Designing a minibinder against an alpha/beta hydrolase from Ligilactobacillus animalis

The surface covered by this binder centres on an exposed, largely hydrophobic beta strand of the target, with helices on either side and a charged loop near one end. The target is an alpha/beta hydrolase family protein from Ligilactobacillus animalis, possibly one domain of it. The 66-residue binder pairs its first strand with the exposed one, while its second strand and first helix cover the flanks. Every structure and binding outcome here is computed, not measured.

Target sequence: MNYPLVSGEGGTTDLKFVRCKIFAVIEKYSEYILYVLGDSYGGYLASLLTDISRIKEVIVASGFISLRYQYLFSTERSWLKEYMDKGATDFFEIVQKKRVNSPILFIQGSADETTPIIQFDILKNNMKVHKLIGFKHREKGDKLNEVLKIILSQINK

Starting binder: KEVLLVIDEDGGPSVIRKEEESDSQRFAYKLMRQILKNNGISDEEIRKLLKELIEEEEEEEEEEEE

Backbone model:
């Protein structure tokens, strides 16, 4: 139900939809400081907006950066294979192509078994990964409040 | 002035604005509500969990409109 975000051809269609939205936001709110927040699959999509230098910071909570890693980790998610077969990109590729033009912060639980933190080890020193020891995927309650505090601290600086 | 584009797993992108420094609580409320929706919590349960904050914001909005 949740993937793709917009019915159709999966990640390419979803990325196109999100890119259209952010450019409309940029136009409408030209005097505002622009932030992007993505959660889980939305984090994957958000990371693909980092070519846009207008964004003050992209914040990714419990996201993933490698389609190949995610697919090899959990082949139960057939949509990952479909995305790769249709040529969808990921943040790992954007880094290799040196197309990261906005700052990005990853907030990632060390116990996340849905989007494991180990895939972030391939990032170079210039990417911020805030590790939350013992946190699982999309925590709730007090742990969610801790994640919210981190997000708000980035925006309220 | 800040604007936040929230991209979630379950719905389309949402836009949350912070017009002034005094809007920080309203901004945090909207962000928390969006994250709870993203985690699959029903609208009814979200309203119950945020009832005190929602009522407090409604009272402030009414005073500002006057």
């Amino acid at each position: 139900m949740n993937y793709p975000l917009v019915s159709g051809e999966g990640g390419t269609t979803d990325l196109k939809f999100v890119r259209c939205k952010i450019f409309a936001v940029i136009e409408k709110y030209s005097e505002y400081i622009l932030y992007v927040l993505g959660d889980s699959y939305g984090g994957y999509l958000a990371s693909l907006l980092t070519d846009i230098s207008r964004i003050k910071e992209v914040i990714v909570a419990s996201g993933f950066i490698s389609l190949r890693y995610q697919y090899l980790f959990s082949t139960e998610r057939s949509w990952l294979k479909e995305y790769m077969d249709k040529g969808a990109t990921d943040f790992f590729e954007i880094v290799q192509k040196k197309r990261v033009n906005s700052p990005i912060l990853f907030i990632q639980g060390s116990a996340d078994e849905t989007t494991p933190i180990i895939q972030f080890d391939i990032l170079k020193n210039n990417m911020k990964v805030h590790k939350l020891i013992g946190f699982k995927h999309r925590e709730k309650g007090d742990k969610l409040n801790e994640v919210l505090k981190i997000i708000l601290s980035q925006i309220n600086k | 002035k800040e604007v936040l584009l929230v991209i979630d797993e379950d719905g389309g992108p949402s836009v949350i604005r912070k017009e002034e420094e005094s809007d920080s609580q309203r901004f945090a409320y909207k962000l928390m509500r969006q994250i709870l929706k993203n985690n699959g919590i029903s609208d009814e349960e979200i309203r119950k969990l945020l009832k005190e904050l929602i009522e407090e914001e409604e009272e402030e909005e009414e005073e500002e409109e006057e």

Each step mutates the binder and is compared with the current lead, the best design so far.

Step 1. What happens with isoleucine in place of Leu5 and glutamine in place of Lys18? Result: predicted affinity is far lower, and the starting design remains the lead. In the binder's first strand, Leu5 touches target Ile22 and shares backbone hydrogen bonds with Tyr35 and Leu37; in its second, Lys18 hydrogen-bonds to target Asn156. The variant cannot be placed reliably, so the cause is unresolved.

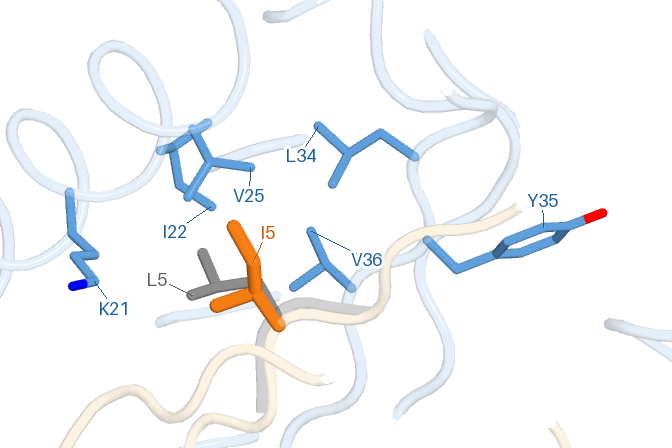
Isoleucine in place of Leu5 near target Ile22, Val25 and Leu34, with the old side chain gray, the new one orange and target residues blue. Here and below, any dashes link polar atoms that lie close in one sampled model; the text follows the consensus of the predictions, so the two can differ.

Step 2. How does the binder fare with methionine in place of Ile35 and phenylalanine in place of Glu56? Result: the pair is predicted to strengthen binding and gives a new lead. From the first helix, Ile35 meets only target Leu148, whereas the longer, flexible methionine also reaches Leu37. Position 56 makes no lasting contact either way, so methionine is the likelier, though unproven, contributor.

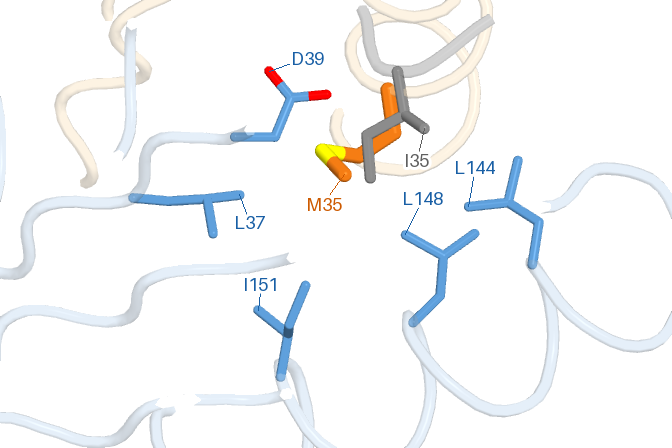
Methionine in place of Ile35, with target Leu37 and Leu148.

Step 3. What about isoleucine in place of Leu36 and leucine in place of Ile41? Result: the swaps are predicted to be tolerated, and the lead stands. Position 36 still rests on target Leu144, while loop position 41 lets go of Lys140. Around target Arg138, hydrogen bonds disappear but binder Asp10 gains a salt bridge, perhaps evening things out.

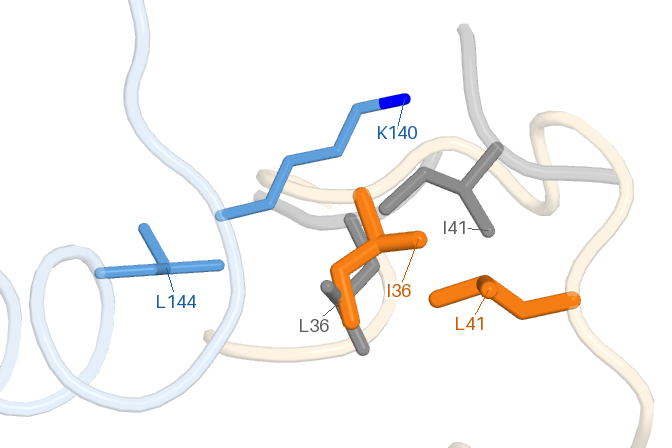
Isoleucine in place of Leu36 and leucine in place of Ile41, with target Leu144 and Lys140.

Step 4. Does anything change with phenylalanine in place of Glu2, valine in place of Pro13 and aspartate in place of Glu19? Result: predicted affinity is about the same, so none is kept. Phe2 adds target Ile33 to its neighbours Tyr35 and Ile155, Val13 adds Val18 to Phe17 and Lys21, and Asp19 preserves the hydrogen bond to Tyr32. The extra packing brings no evident net gain.

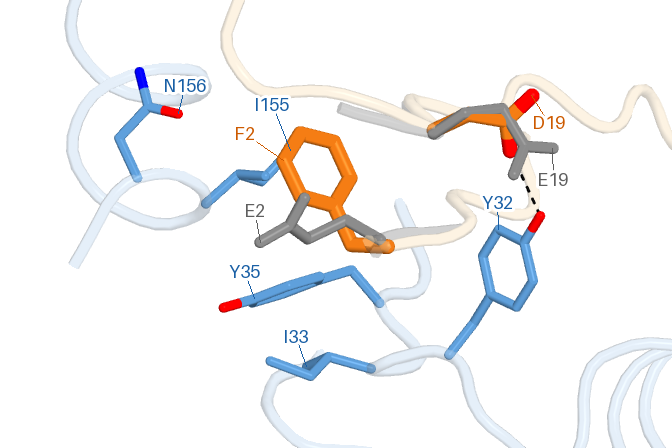
Phenylalanine in place of Glu2 and aspartate in place of Glu19, with target Tyr32, Ile33, Tyr35 and Ile155.

Step 5. What follows from alanine in place of Val6 and tyrosine in place of Asn38? Result: this is a poorer predicted binder and is dropped. Both residues at position 6 only graze target Leu37. Asn38 makes a backbone hydrogen bond to target Arg138, whereas Tyr38 finds no stable partner. Alanine also favors strands less than valine, which may matter here.

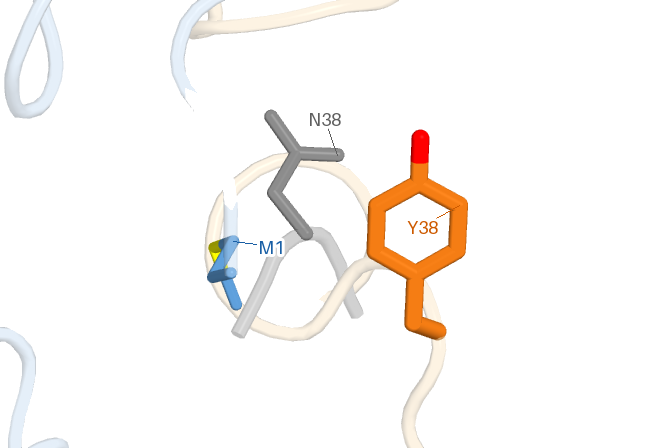
Tyrosine in place of Asn38, with target Met1 and the old binder laid onto the new pose.

Step 6. How do lysine in place of Asn38 and glutamate in place of Asn39 compare? Result: the variant comes out level in the prediction, leaving the lead unchanged. Lys38 loses the bond to target Arg138, while Glu39 trades a hydrogen bond for salt bridges to Arg138 and Lys140. Binder Glu52 also approaches the like-charged target Asp142, so gains and costs may cancel.

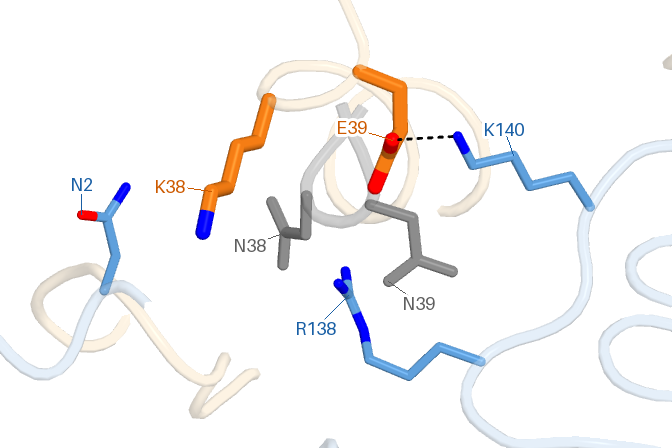
Lysine in place of Asn38 and glutamate in place of Asn39, with target Arg138, Lys140 and the old binder laid onto the new pose.

Step 7. What is the effect of isoleucine in place of both Val6 and Glu9? Result: the combination is predicted to weaken binding and is set aside. Ile6 sits more fully against target Leu37, and Ile9 touches Tyr3, Ser40 and Arg138. However, Glu9's hydrogen bond to Ser40 and salt bridge to Arg138 vanish, suggesting that hydrocarbon is a poor substitute in this polar spot.

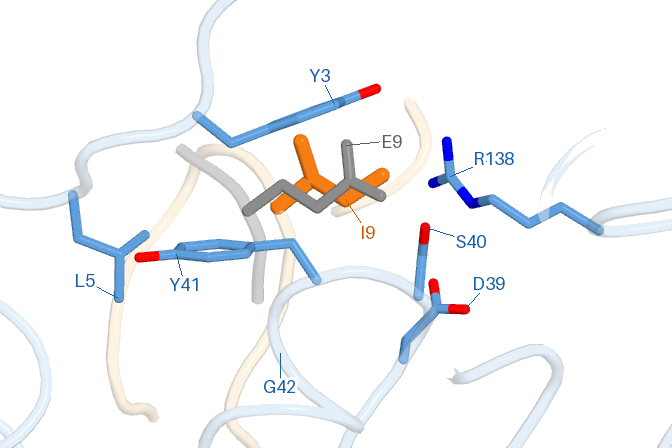
Isoleucine in place of Glu9, with target Tyr3, Ser40 and Arg138.

Step 8. What do alanine in place of Leu4 and arginine in place of Phe27 do? Result: they are predicted to be severely damaging and are discarded. Binder Leu4 lies against target Tyr35, Val36, Leu37 and Ile155, and Phe27 covers Leu152 and Ile155. No trustworthy complex emerges, plausibly because one mutation hollows out this hydrophobic cluster and the other puts a charge into it.

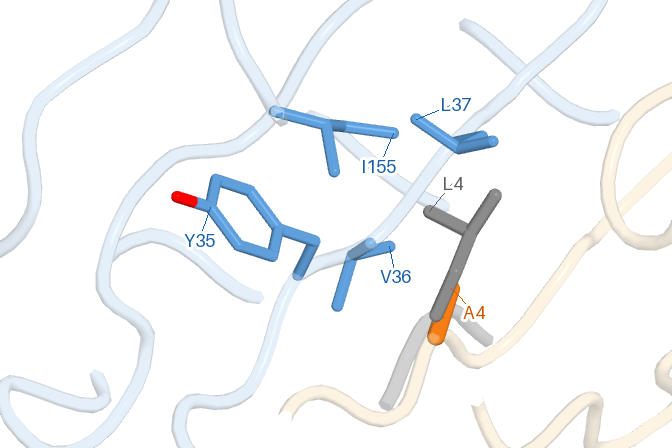
Alanine in place of Leu4, with target Tyr35, Val36, Leu37 and Ile155.

Step 9. Where do glycine in place of Lys1, lysine in place of Asp10 and arginine in place of Asn39 leave the design? Result: it comes out ahead in the prediction and becomes the lead. Gly1 gives up target Tyr32 but retains backbone pairing with Ile33, and position 10 stays peripheral. Arg39 forms a salt bridge to target Asp39, hydrogen-bonds to the Glu139 backbone and touches Leu144. These links may outweigh its closeness to the positive Arg138, although its share is not isolated.

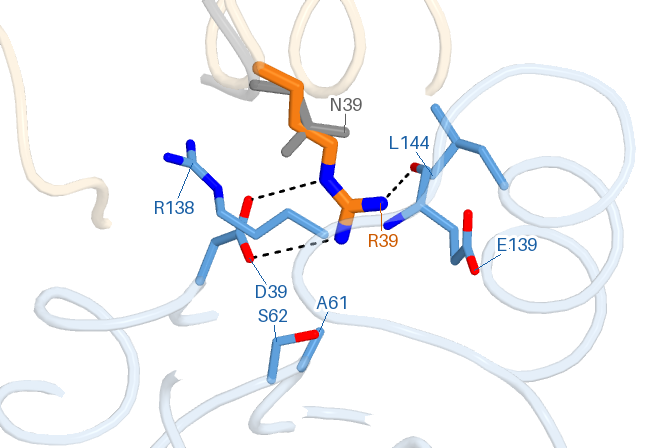
Arginine in place of Asn39, with target Asp39, Arg138, Glu139 and Leu144.

Step 10. What comes of lysine in place of Glu2 and arginine in place of Ser24? Result: predicted affinity is higher, and both mutations carry forward. Lys2 keeps target Tyr35 and Ile155, adds Ile33 and hydrogen-bonds to the Ile155 backbone. Arg24 leans on Asn156, which serine hardly reaches. Since phenylalanine also reached Ile33 in step 4, lysine's hydrogen bond may be the more useful addition.

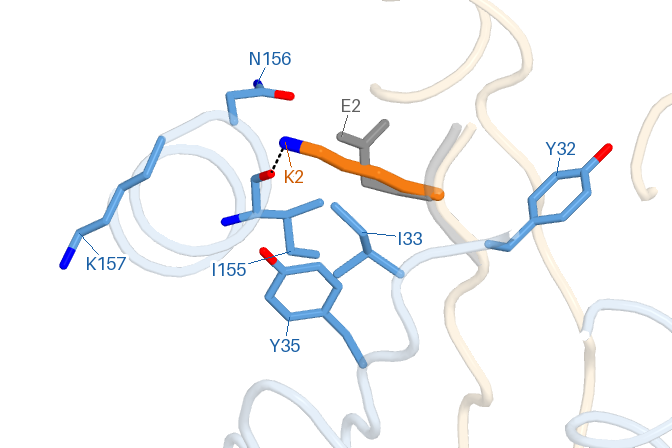
Lysine in place of Glu2, with target Ile33, Tyr35 and Ile155.

Step 11. What happens with tryptophan in place of Ile7 and isoleucine in place of Pro13? Result: the design falls far behind in the prediction, and the lead holds. Binder Ile7 nestles among target residues including Val18, Gly42, Leu45 and Ala46, while Pro13 meets Phe17 and Lys21. The variant has no dependable binding geometry. Position 13 has already accepted valine, so tryptophan overfilling the pocket is the likelier cause.

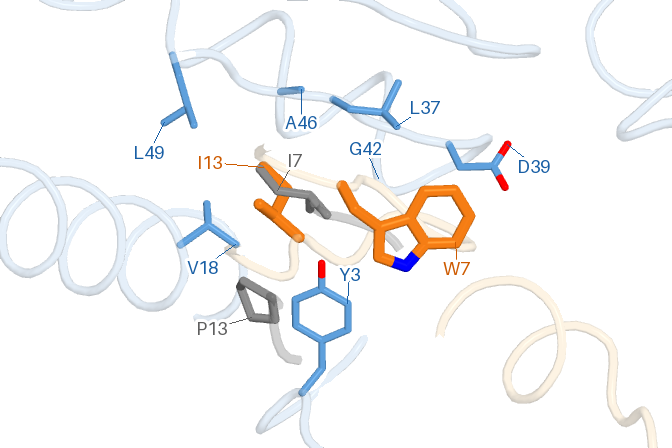
Tryptophan in place of Ile7 and isoleucine in place of Pro13, laid onto the earlier design's pose, with target Val18, Gly42 and Ala46.

Step 12. How about valine in place of both Pro13 and Arg17, with asparagine in place of Leu49? Result: the trio is predicted to be advantageous and takes over as lead. Val13 retains target Phe17 and Lys21, Val17 adds Tyr32 to Tyr29, and Asn49 merely brushes the target. Binder Asp8 gains a backbone hydrogen bond with target Gly42. Valines suit strands, but Val13 and that bond also appeared in step 4 without net benefit, so the other mutations may matter.

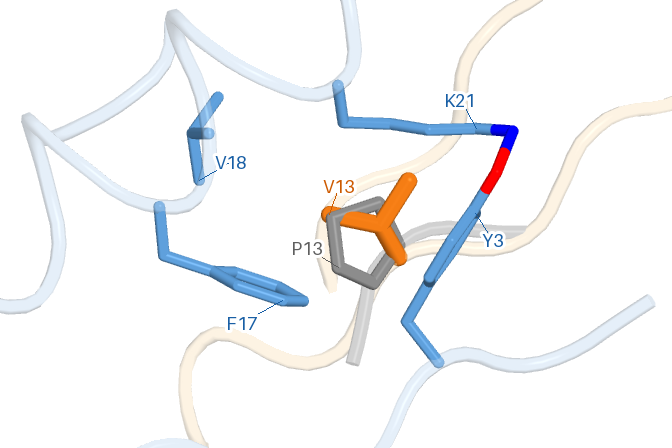
Valine in place of Pro13, with target Phe17 and Lys21.

Step 13. What follows from leucine in place of Ala28 and alanine in place of Arg39? Result: predicted affinity is lower, so neither stays. Ala39 touches only target Lys140, forfeiting arginine's links to Asp39, Glu139 and Leu144. Leu28 still meets target Leu152, but binder Leu31 loses Ile151 and Leu152, perhaps crowded away. Either mutation could be responsible.

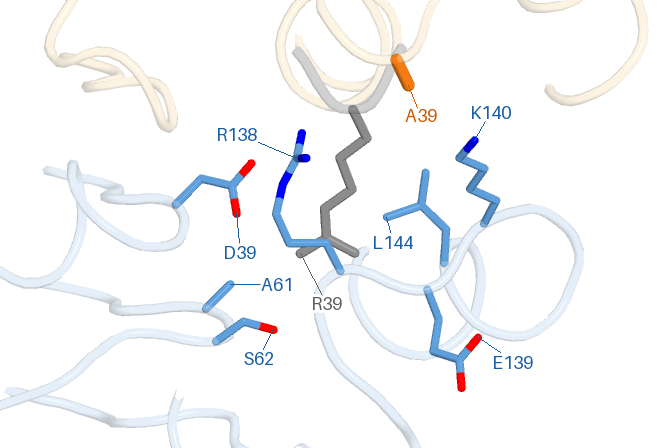
Alanine in place of Arg39, with target Asp39, Glu139, Lys140 and Leu144.

Step 14. What do isoleucine in place of Leu5 and isoleucine in place of Leu53 bring? Result: predicted binding is essentially unchanged, and both leucines remain. Ile5 keeps the backbone pairing and target Ile22, exchanging Lys21 and Val36 for Val25 and Leu34. Position 53 stays off the interface. This casts suspicion on Gln18 in step 1, though the surrounding sequence now differs.

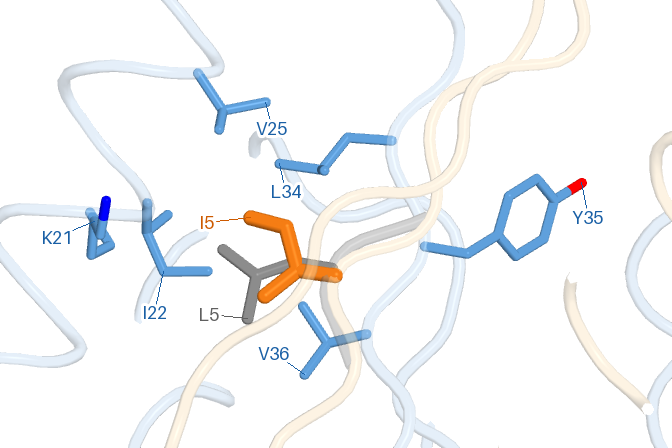
Isoleucine in place of Leu5, with target Lys21, Ile22, Val25, Leu34 and Val36.

Step 15. How does the binder respond to tryptophan in place of Gly1, valine in place of Leu4 and isoleucine in place of Val17? Result: it is a much poorer predicted binder, and the lead is retained. Trp1 gains target Tyr32 and Ile17 keeps both tyrosines, but the shorter Val4 misses Val36 and Leu37. Binder Phe27 also loses target Leu152. Together with step 8, this suggests that position 4 needs leucine's reach.

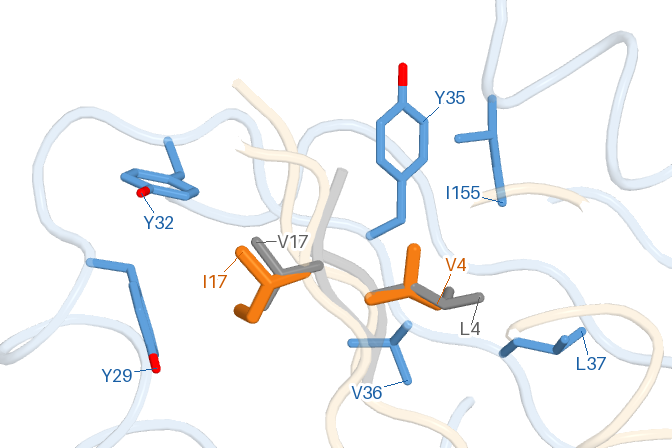
Valine in place of Leu4 and isoleucine in place of Val17, with target Tyr29, Tyr32, Val36 and Leu37.

Step 16. What about alanine in place of Lys2, arginine in place of Lys10 and methionine in place of Phe27? Result: the set is predicted to weaken binding and is not adopted. Ala2 loses the hydrogen bond to target Ile155 and most of its packing, while Met27 keeps Ile155 but not Leu152. Position 10 only skims target Tyr41 either way, so the other two mutations are likelier causes.

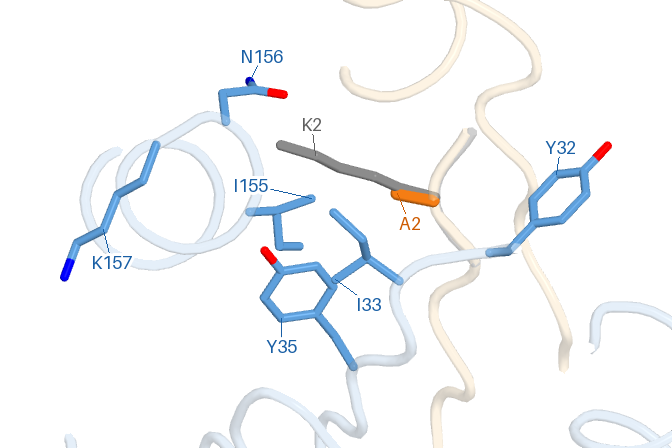
Alanine in place of Lys2, with target Ile33, Tyr35 and Ile155.

Step 17. What is the effect of tyrosine in place of Leu5 and tryptophan in place of Lys10? Result: predicted affinity is much lower, and the lead stays. The binder shifts, and Tyr5 touches only target Val25, losing leucine's packing partners and its backbone bonds to Tyr35 and Leu37. Trp10 finds target Pro4 and Leu5. The tyrosine ring may be too bulky for the strands to stay paired.

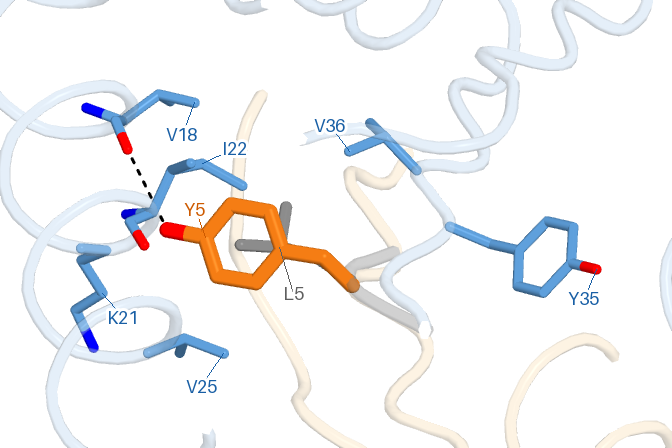
Tyrosine in place of Leu5, with target Ile22, Val25, Tyr35 and Val36.

The best design comes from step 12 and includes the mutations of steps 2, 9 and 10. It is a far better predicted binder than the start, with a confidently modelled interface.

Final binder: GKVLLVIDEKGGVSVIVKEEESDRQRFAYKLMRQMLKNRGISDEEIRKNLKELIEFEEEEEEEEEE

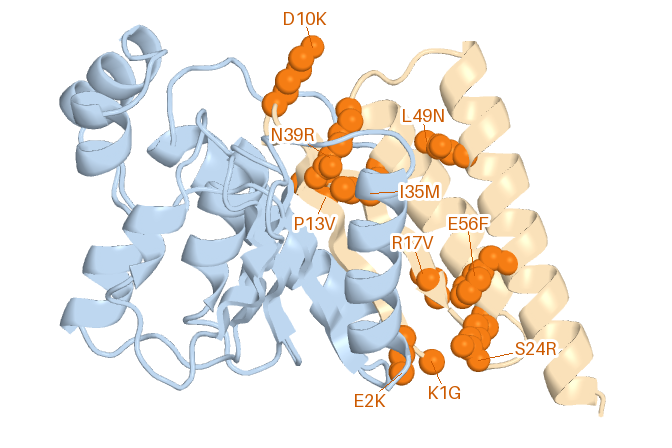
The whole final complex, with the target pale blue, the binder pale orange and side chains that differ from the start as orange spheres.

What does this target want? The predictions favor a binder strand paired along target Ile33 to Asp39 and carrying well-fitted aliphatic side chains: valine at 3, leucine at 4, leucine or isoleucine at 5 and isoleucine at 7. On one flank, binder Phe27, Leu31 and Met35 cover the hydrophobic stretch from target Leu148 to Ile155. On the other, Val13 and Val17 meet target Phe17, Tyr29 and Tyr32.

At the edges, they favor long polar side chains with specific partners: binder Lys2 for the target's Ile155 backbone, Glu9 for Arg138, Lys18 for Asn156 and Arg39 for Asp39. Because mutations came in groups, these preferences are inferences. The predictions argue against shrinking positions 2, 4 or 39, putting large rings at 5 or 7, removing the charge at 9, and replacing Phe27 with a charged or less space-filling side chain.